Mutations at the interface of a helical minibinder with NrdR

The target was NrdR from Clostridia, a transcriptional repressor of ribonucleotide reductase genes. Its site was a largely hydrophobic helical surface bordered by charged residues, most of them basic.

Target sequence: MKCPVCNYHDSRVLDSRPVDDDASIKRRRECPMCGKRFTTYEVVDTVPIDVVKRSGKHEFFDKHKLMLGIQRACQKRPVNAEVIAASIEAELQNSIVNEVTSHDIGEMVLKRLRDIDIVSYIRFASVYREFTDIDSFMEEIRSLSKGRPRKPKKSAEAKTEEKTEESGEGTKKSAT

Starting minibinder, 64 residues: SREFYIALVKRALEVLAEEFGEEEAEEFRREFERILREYPNDVNLLIELLVKTLRYIKRKEAAQ

Co-folded model of the target and the binder:
Amino acid sequence: MKCPVCNYHDSRVLDSRPVDDDASIKRRRECPMCGKRFTTYEVVDTVPIDVVKRSGKHEFFDKHKLMLGIQRACQKRPVNAEVIAASIEAELQNSIVNEVTSHDIGEMVLKRLRDIDIVSYIRFASVYREFTDIDSFMEEIRSLSKGRPRKPKKSAEAKTEEKTEESGEGTKKSAT
Amino acid sequence: SREFYIALVKRALEVLAEEFGEEEAEEFRREFERILREYPNDVNLLIELLVKTLRYIKRKEAAQ
């Protein structure tokens, strides 16, 4: 750490202790050149999560944007969009990778909505899975009723188009 | 869109009538018409009817 007085490139740590409920480390330092003592704080660096859209464009993950999209689908439904968005952010932050597709994020939302509220699931899916065929979307909905999902042989094609994202399919092996 | 969900409900009612006869679909068609007349902008009611209809179809298929 550079000295704030004489600009010597190095300083030694005299003391370290956690602060801010263990969220930061307070360090007391001393310059070996001029003897100036000063304090530094060490915090966890938050690495931005990069979202790859279908267009191939990149943007940073925005929890608030995701929350608003969920709220639109869940209007007047017993769904807490903030809790869902926070849960997804936490899962992404715990991932080894810094990059995710918009498709993967959409699937993470659908997975949670399936267990919370089927109406909200259907509304969100109608936007994110880009169904062009009424029968294919109906088949997708029928597979959601309780009990074991049937193995769809060709119905997987029914979820081929999201109108807002490109090439955004996640390759996350564990997110599904 | 609202039109998409209207189309979905219509298709589900057609499936119910084709598989189990028009009499089985009659109550669901009346509810559909009531929703469109009394709650023309309520997409959630359309989706609830869609789910109810598809669950009924599944129960009827399981009873075969």
């Amino acid at each position: 750490m550079k000295c704030p007085v004489c600009n010597y490139h190095d300083s030694r740590v005299l003391d370290s202790r956690p602060v801010d409920d263990d969220a930061s480390i307070k360090r007391r330092r001393e310059c070996p050149m001029c003897g100036k003592r000063f304090t530094t704080y060490e915090v966890v660096d938050t690495v931005p999560i990069d979202v790859v859209k279908r267009s191939g464009k990149h943007e940073f993950f925005d929890k608030h944007k995701l929350m608003l999209g969920i709220q639109r689908a869940c209007q007047k439904r017993p769904v807490n969009a903030e809790v869902i968005a926070a849960s997804i952010e936490a899962e992404l932050q715990n991932s080894i990778v810094n990059e995710v597709t918009s498709h993967d994020i959409g699937e993470m939302v659908l997975k949670r909505l399936r267990d919370i509220d089927i109406v909200s699931y259907i509304r969100f899916a109608s936007v994110y899975r880009e169904f062009t065929d009424i029968d294919s979307f109906m088949e997708e909905i029928r597979s959601l009723s309780k009990g074991r999902p049937r193995k769809p042989k060709k119905s997987a094609e029914a979820k081929t188009e999201e109108k807002t994202e490109e090439s955004g399919e996640g390759t996350k092996k564990s997110a599904t | 869109s609202r039109e998409f969900y209207i189309a979905l409900v219509k298709r589900a009612l057609e499936v119910l009538a084709e598989e189990f006869g028009e009499e089985e679909a009659e109550e669901f068609r009346r509810e559909f018409e009531r929703i469109l007349r009394e709650y023309p902008n309520d997409v959630n009611l359309l989706i609830e009817l869609l789910v109810k209809t598809l669950r009924y179809i599944k129960r009827k298929e399981a009873a075969q």

Binder helix 1 initially laid Phe4, Tyr5, Ala7, Leu8 and Arg11 across target Arg123, Ser126, Ile134, Asp135, Phe137 and Met138. Helix 3 ran from target Gln75 and Arg77, over Ile118, Val119, Ile122 and Ile141, to Arg142. All complexes were modeled, and all binding outcomes were predicted from them rather than measured. Each round was compared with the baseline, the best design up to that point.

Round 1 put asparagine in place of Ser1 and alanine in place of Phe32, giving a stronger predicted binder than the baseline. At the binder's N-terminus, Ser1 had no persistent target contact, and Asn1 only grazed target Ser126. Position 32, in helix 2, made no lasting contact in either form. The contacts did not explain the gain, and neither mutation could be credited alone. Both were carried forward.

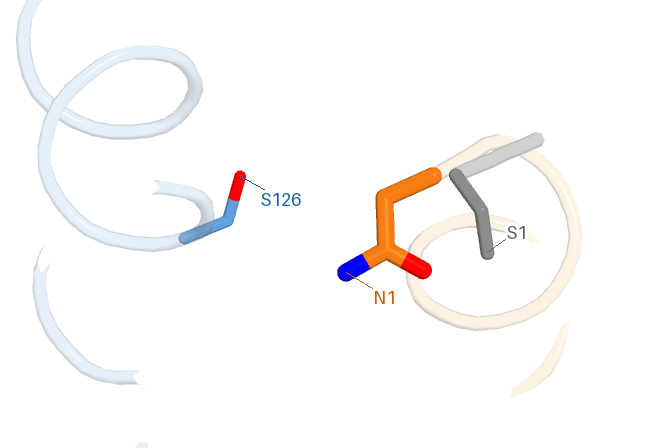
Asparagine in place of Ser1 near target Ser126, with the old side chain gray, the new one orange and the target blue. Each close-up shows one of several predicted models, with close polar atoms joined by dashes; the text goes by what most predictions agree on, which may be fewer bonds.

In round 2, the mutant with tyrosine in place of Glu61 looked like a large step backward in the predictions. Glu61, in helix 3, had formed a salt bridge with target Arg142, whereas the mutant could not be placed reliably on the target. A neutral ring was probably a poor substitute for a carboxylate beside that arginine. Glu61 was retained.

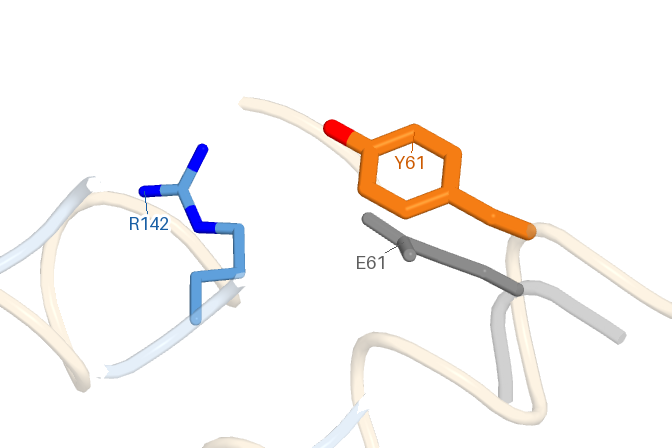
Tyrosine in place of Glu61, with target Arg142.

Given tryptophan in place of both Phe4 and Asn44 in round 3, binding was expected to be greatly diminished. In helix 1, Trp4 still touched target Ile134 and Phe137 but exchanged Ser126 for Phe131. In helix 3, Asn44 had hydrogen-bonded to target Arg123 and the Gln75 backbone, while Trp44 instead lay against Ala73, Cys74, Arg77, Val119 and Arg123. The binder shifted, and its Ala7 left target Ile134. The added bulk may have unseated it, though neither mutation was tested alone. Both were discarded.

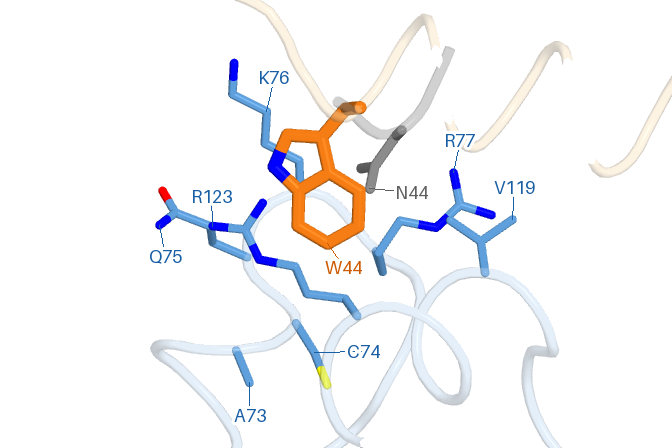
Tryptophan in place of Asn44, with target Ala73 through Arg77, Val119 and Arg123.

After round 4 put phenylalanine in place of Tyr5 and aspartate in place of Asn44, the binder was predicted to hold on about as tightly as the baseline. Lacking the hydroxyl, Phe5 lost the hydrogen bond to target Ser126 and rested against Ile122 and Ser126 instead of Arg123 and Ser126. Asp44 traded the asparagine's hydrogen bonds for salt bridges to target Arg77 and Arg123 and contact with Val119, while binder Lys58 gained a hydrogen bond to target Ser145. Gains and losses may have canceled, and the baseline stood.

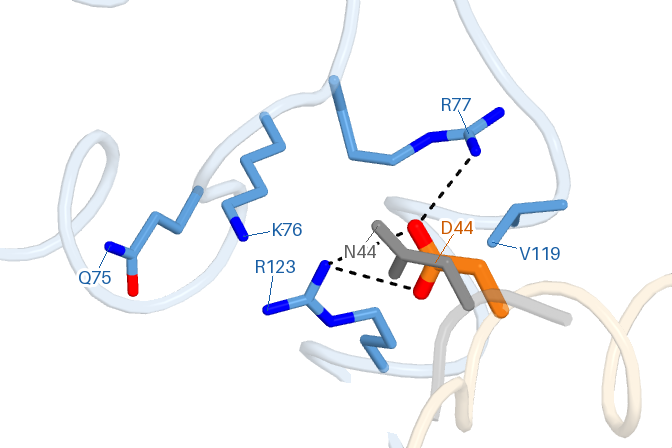
Aspartate in place of Asn44, with target Gln75, Lys76, Arg77, Val119 and Arg123.

The prediction for round 5, with glutamine in place of Ile57 and serine in place of Lys58, was essentially unaffected binding. These helix 3 positions stayed peripheral: residue 57 grazed target Arg142 before and after, and residue 58 went from brushing Ser145 to brushing Arg142 and Lys146. Elsewhere, binder Asn44 and Arg55 settled against target Val119 and Ser145, respectively, while binder Phe4 and Ala7 left target Ile134. Neither mutation was kept.

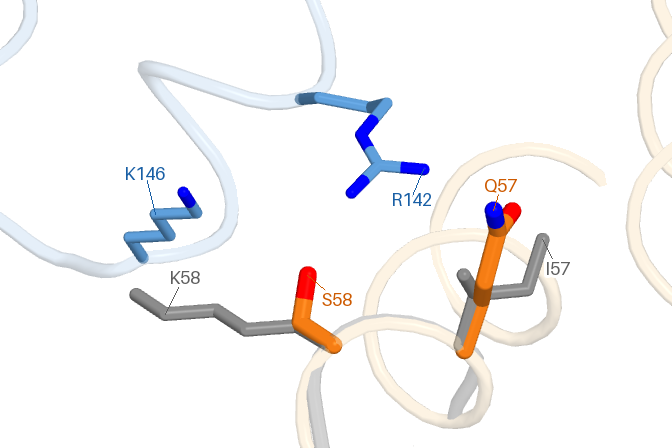
Glutamine in place of Ile57 and serine in place of Lys58, with target Arg142 and Lys146 and the old binder overlaid on the new pose.

In round 6, the design with glutamate in place of Lys58 was a stronger predicted binder than the baseline. The lysine had only skimmed target Ser145, whereas the glutamate formed a salt bridge with Arg142 and lay against Lys146. Since serine here had brought no gain in round 5, the benefit probably came from offering a negative charge to this basic patch, beyond simply removing a positive one. Glu58 joined the baseline.

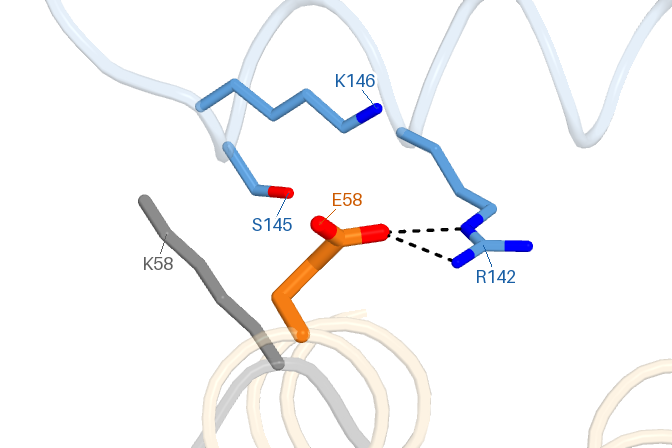
Glutamate in place of Lys58, with target Arg142, Ser145 and Lys146.

The round 7 mutant, with histidine in place of Phe28, looked about even with the baseline in the predictions. Neither side chain at this helix 2 position engaged the target consistently, which fitted the lack of effect. Phe28 was retained.

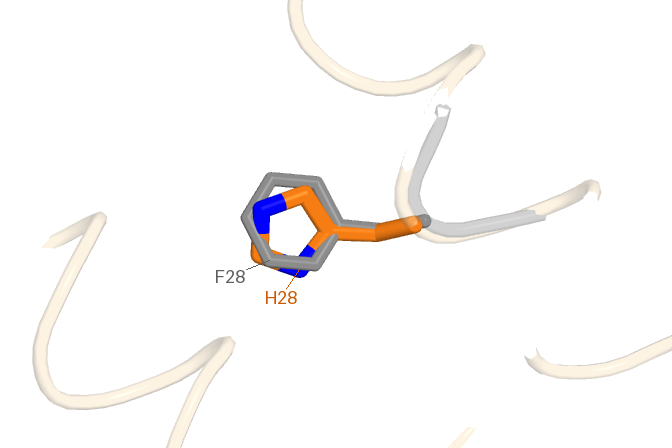
Histidine in place of Phe28, with the old binder overlaid on the new pose and no target residue near enough to draw.

Given aspartate in place of Arg55 in round 8, binding was expected to be diminished. Arg55, in helix 3, had made only glancing contact with target Ile118, and Asp55 gained a hydrogen bond to Ser145, so the contacts did not explain the loss. Aspartate's low helix propensity may have contributed. The mutation was dropped.

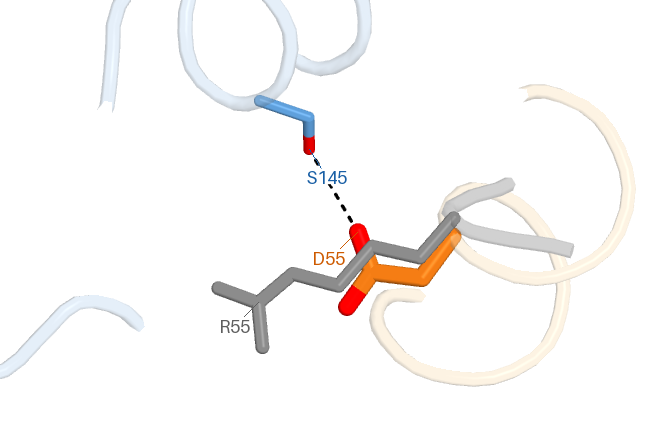
Aspartate in place of Arg55, with target Ser145 and the old binder overlaid on the new pose.

After round 9 put asparagine in place of Arg11, the binder was predicted to hold on far more loosely than the baseline. The arginine had rested on target Ile134 and Met138 while forming a salt bridge with Asp135. The shorter, neutral asparagine kept the packing but lost the bridge, which may have been part of the cost. New contacts from binder Leu50 to target Met138 and from binder Glu58 to the target Lys146 backbone did not compensate, and Arg11 stayed.

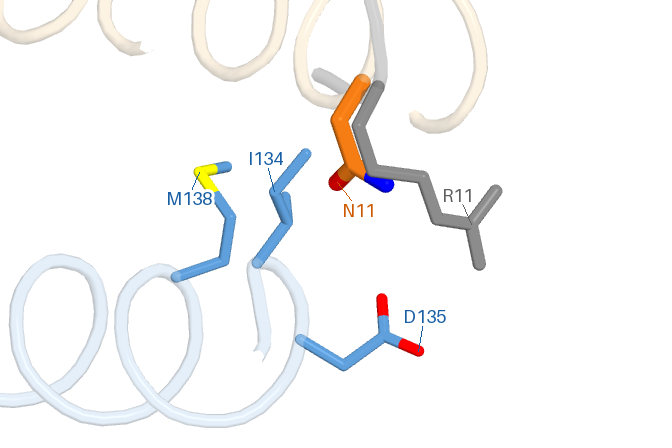
Asparagine in place of Arg11, with target Ile134, Asp135 and Met138.

The prediction for round 10, with lysine in place of Arg11, was much poorer binding. Lysine preserved both the packing against target Ile134 and Met138 and the salt bridge to Asp135, so no lost contact accounted for the result. Arginine's longer reach and flat guanidinium group may have offered better geometry in this design. The baseline was unchanged.

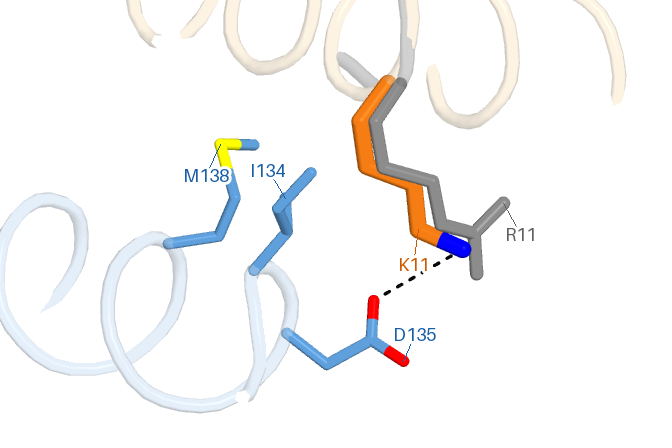
Lysine in place of Arg11, with target Ile134, Asp135 and Met138.

In round 11, the design with tyrosine in place of Glu48 was a far weaker predicted binder than the baseline. Glu48, in helix 3, had formed a salt bridge with target Arg77. Tyrosine hydrogen-bonded to that arginine and touched Val119, but these contacts apparently could not replace the charge pair. Glu48 was kept.

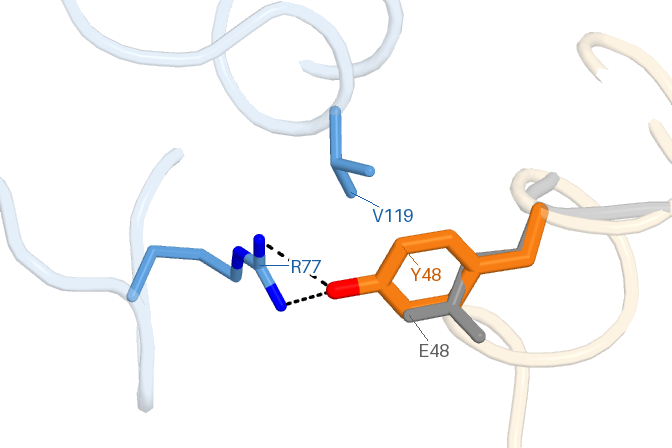
Tyrosine in place of Glu48, with target Arg77 and Val119 and the old binder overlaid on the new pose.

The round 12 mutant, with leucine in place of Ile47, looked like an improvement in the predictions. Both isomers sat against target Val119, Ile122 and Arg123, so the gain involved no new partner. Leucine, which branches farther from the backbone, may have fitted this surface better or stabilized helix 3. Leu47 was carried forward.

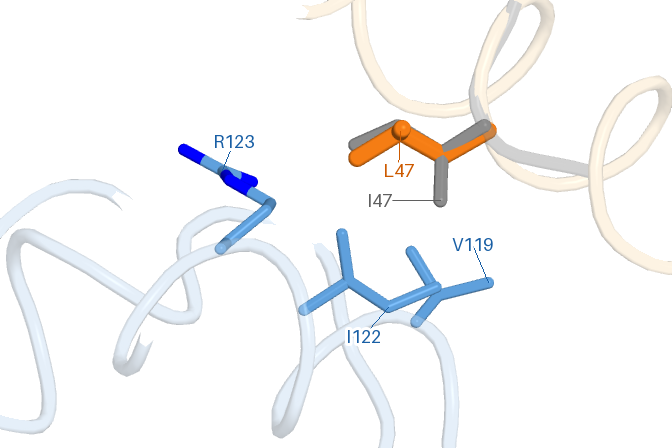
Leucine in place of Ile47, with target Val119, Ile122 and Arg123.

Given isoleucine in place of Leu8 and phenylalanine in place of Leu50 in round 13, binding was expected to be about unaltered. In helix 1, Ile8 added target Ile134 to the existing contact with Phe137. In helix 3, Leu50 had grazed target Ile122 and Ile141, whereas Phe50 pressed against both and against Met138. Binder Glu58 also gained a hydrogen bond to target Ser145. The broader contact brought no evident benefit, and neither mutation was adopted.

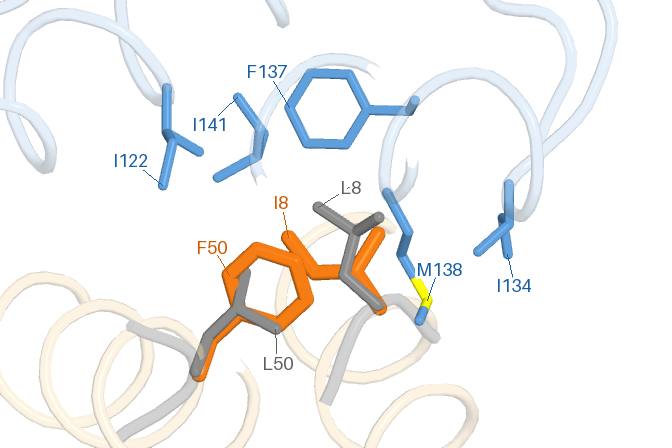
Isoleucine in place of Leu8 and phenylalanine in place of Leu50, with target Ile122, Ile134, Phe137, Met138 and Ile141.

After round 14 put glutamine in place of Tyr5, the binder's computed hold was far looser than the baseline's. Tyrosine had lain against target Arg123 and Ser126 and hydrogen-bonded to the serine, while glutamine made no persistent contact. The binder moved, its Phe4 leaving target Ser126 and Phe131 and its Glu61 losing target Arg142. New contacts, including a salt bridge from binder Glu19 to that arginine, did not make up the difference. Because phenylalanine had been tolerated in the round 4 pair, the ring probably mattered more than the hydroxyl. Tyr5 stayed.

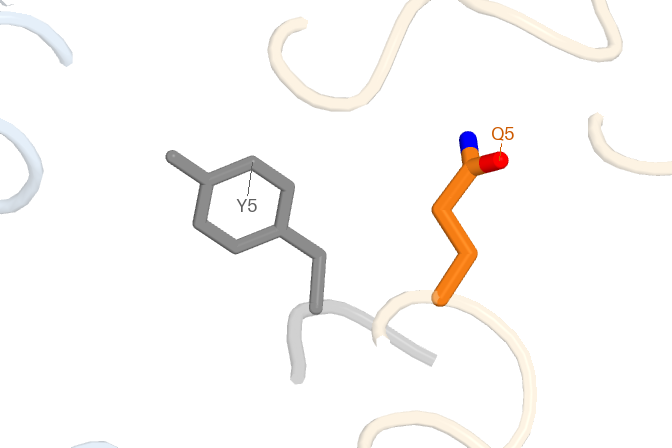
Glutamine in place of Tyr5, with the old binder overlaid on the new pose and no target residue near enough to draw.

The prediction for round 15, with methionine in place of Arg11, was much poorer binding. Methionine touched target Ile134, Asp135 and Met138 but could not form the arginine's salt bridge. Target Met138 also gained contact with binder Leu8 and lost it with binder Ala12. A long nonpolar chain appeared insufficient beside the aspartate, and the mutation was discarded.

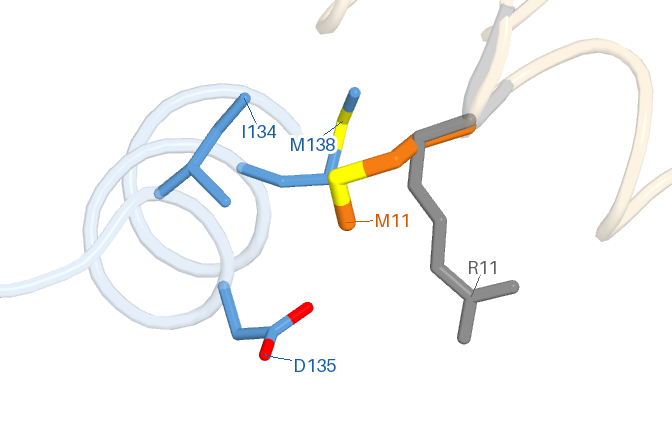
Methionine in place of Arg11, with target Ile134, Asp135 and Met138 and the old binder overlaid on the new pose.

In round 16, the design with tyrosine in place of Glu48 and aspartate in place of Glu58 was a weaker predicted binder than the baseline. Tyr48 replaced the salt bridge to target Arg77 with a hydrogen bond and packing. Glu58 by then bridged both target Arg142 and Lys146, whereas the shorter Asp58 bridged only Arg142, though it still touched Lys146. Round 11 pointed to the tyrosine as a likely cause, but the aspartate's effect was not isolated. Both were dropped.

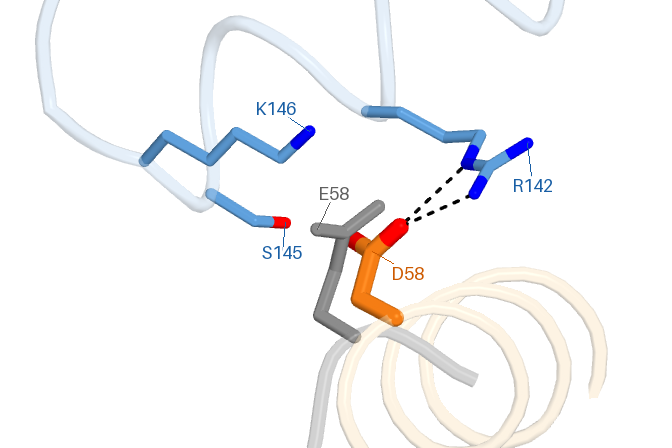
Aspartate in place of Glu58, with target Arg142, Ser145 and Lys146.

The round 17 mutant, with threonine in place of Phe4 and lysine in place of Arg11, looked comparable to the baseline in the predictions. Phe4 had touched target Ser126, Phe131, Ile134 and Phe137, of which threonine kept only Phe137, while Lys11 preserved the arginine's contacts. Binder Leu8 gained target Met138 and Ile141, and binder Ala12 lost Met138. This repacking may have compensated, but the contacts did not clearly explain why lysine was tolerated here and so costly in round 10. The baseline stood.

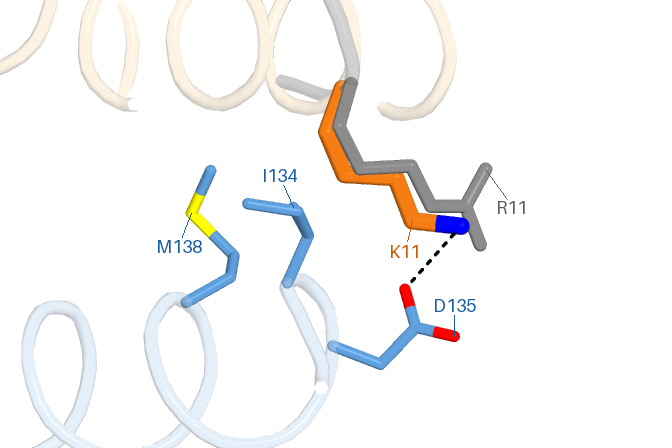
Lysine in place of Arg11, with target Ile134, Asp135 and Met138.

Given aspartate in place of Asn44 and lysine in place of Glu58 in round 18, binding was expected to be diminished. Asp44 again exchanged hydrogen bonds for salt bridges to target Arg77 and Arg123 and touched Val119. Lys58 still lay against target Lys146 but lost the bridges to it and to Arg142, and binder Ala12 left target Met138. Rounds 4 and 6 suggested that the charge reversal at position 58 was the likelier cause. Neither mutation was kept.

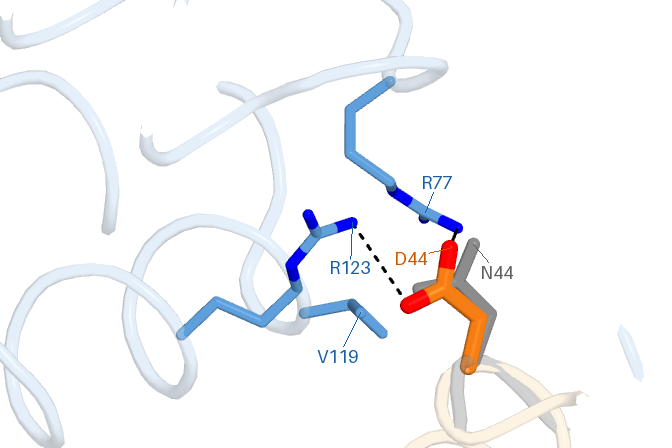
Aspartate in place of Asn44, with target Arg77, Val119 and Arg123 and the old binder overlaid on the new pose.

After round 19 put tryptophan in place of Leu47, the binder was predicted to hold on far more loosely than the baseline. Leucine had nestled against target Val119, Ile122 and Arg123, but no dependable bound arrangement emerged for the mutant. The indole was probably too large for a space that accepted leucine and isoleucine. Leu47 was retained.

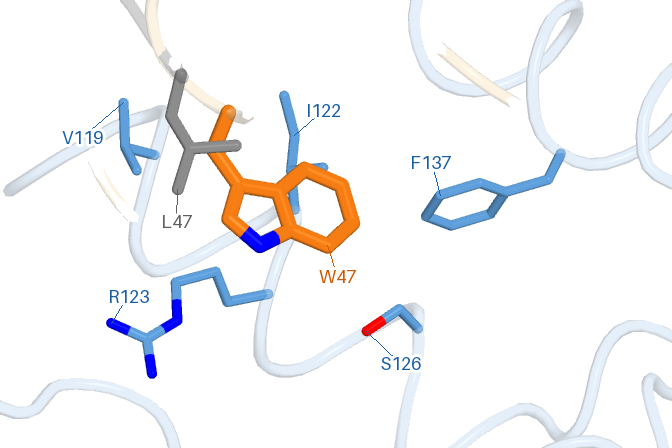
Tryptophan in place of Leu47, with target Val119, Ile122, Arg123, Ser126 and Phe137.

The best design overall was that of round 12, carrying Asn1, Ala32, Leu47 and Glu58. Its predicted binding was far better than that of the starting design, and its interface was modeled with confidence.

Final sequence: NREFYIALVKRALEVLAEEFGEEEAEEFRREAERILREYPNDVNLLLELLVKTLRYIERKEAAQ

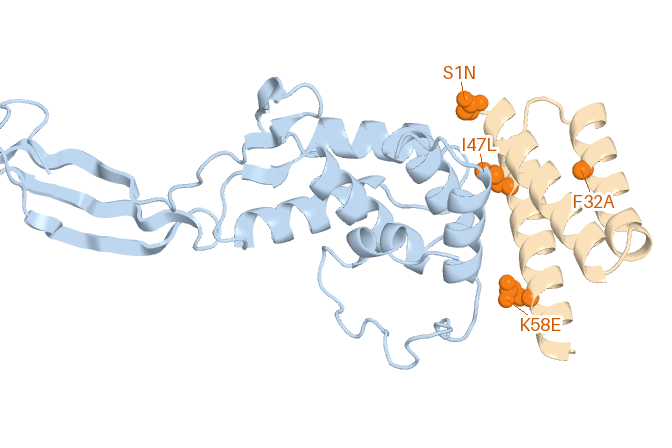
The final complex, with the target pale blue, the binder pale orange and side chains that differ from the start as orange spheres.

Taken together, the predictions favored a binder with a hydrophobic center and complementary charges around it. On helix 3, they favored leucine at position 47 against target Val119, Ile122 and Arg123, with the unvaried binder Val51 and Leu54 continuing the nonpolar face. They also favored glutamates at binder positions 48, facing target Arg77, 58, facing Arg142 and Lys146, and 61, facing Arg142. A small polar residue suited position 44. On helix 1, they favored an aromatic ring at position 5 against target Ser126, and arginine at position 11 across target Ile134, Asp135 and Met138. Binder Phe4 packed broadly but could be exchanged for threonine alongside Lys11, the only setting in which replacing Arg11 was tolerated. The changes to avoid were tryptophan at 47 or at 4 and 44 together, tyrosine at 48 or 61, lysine at 58, aspartate at 55, glutamine at 5, and asparagine, methionine or lysine alone at 11.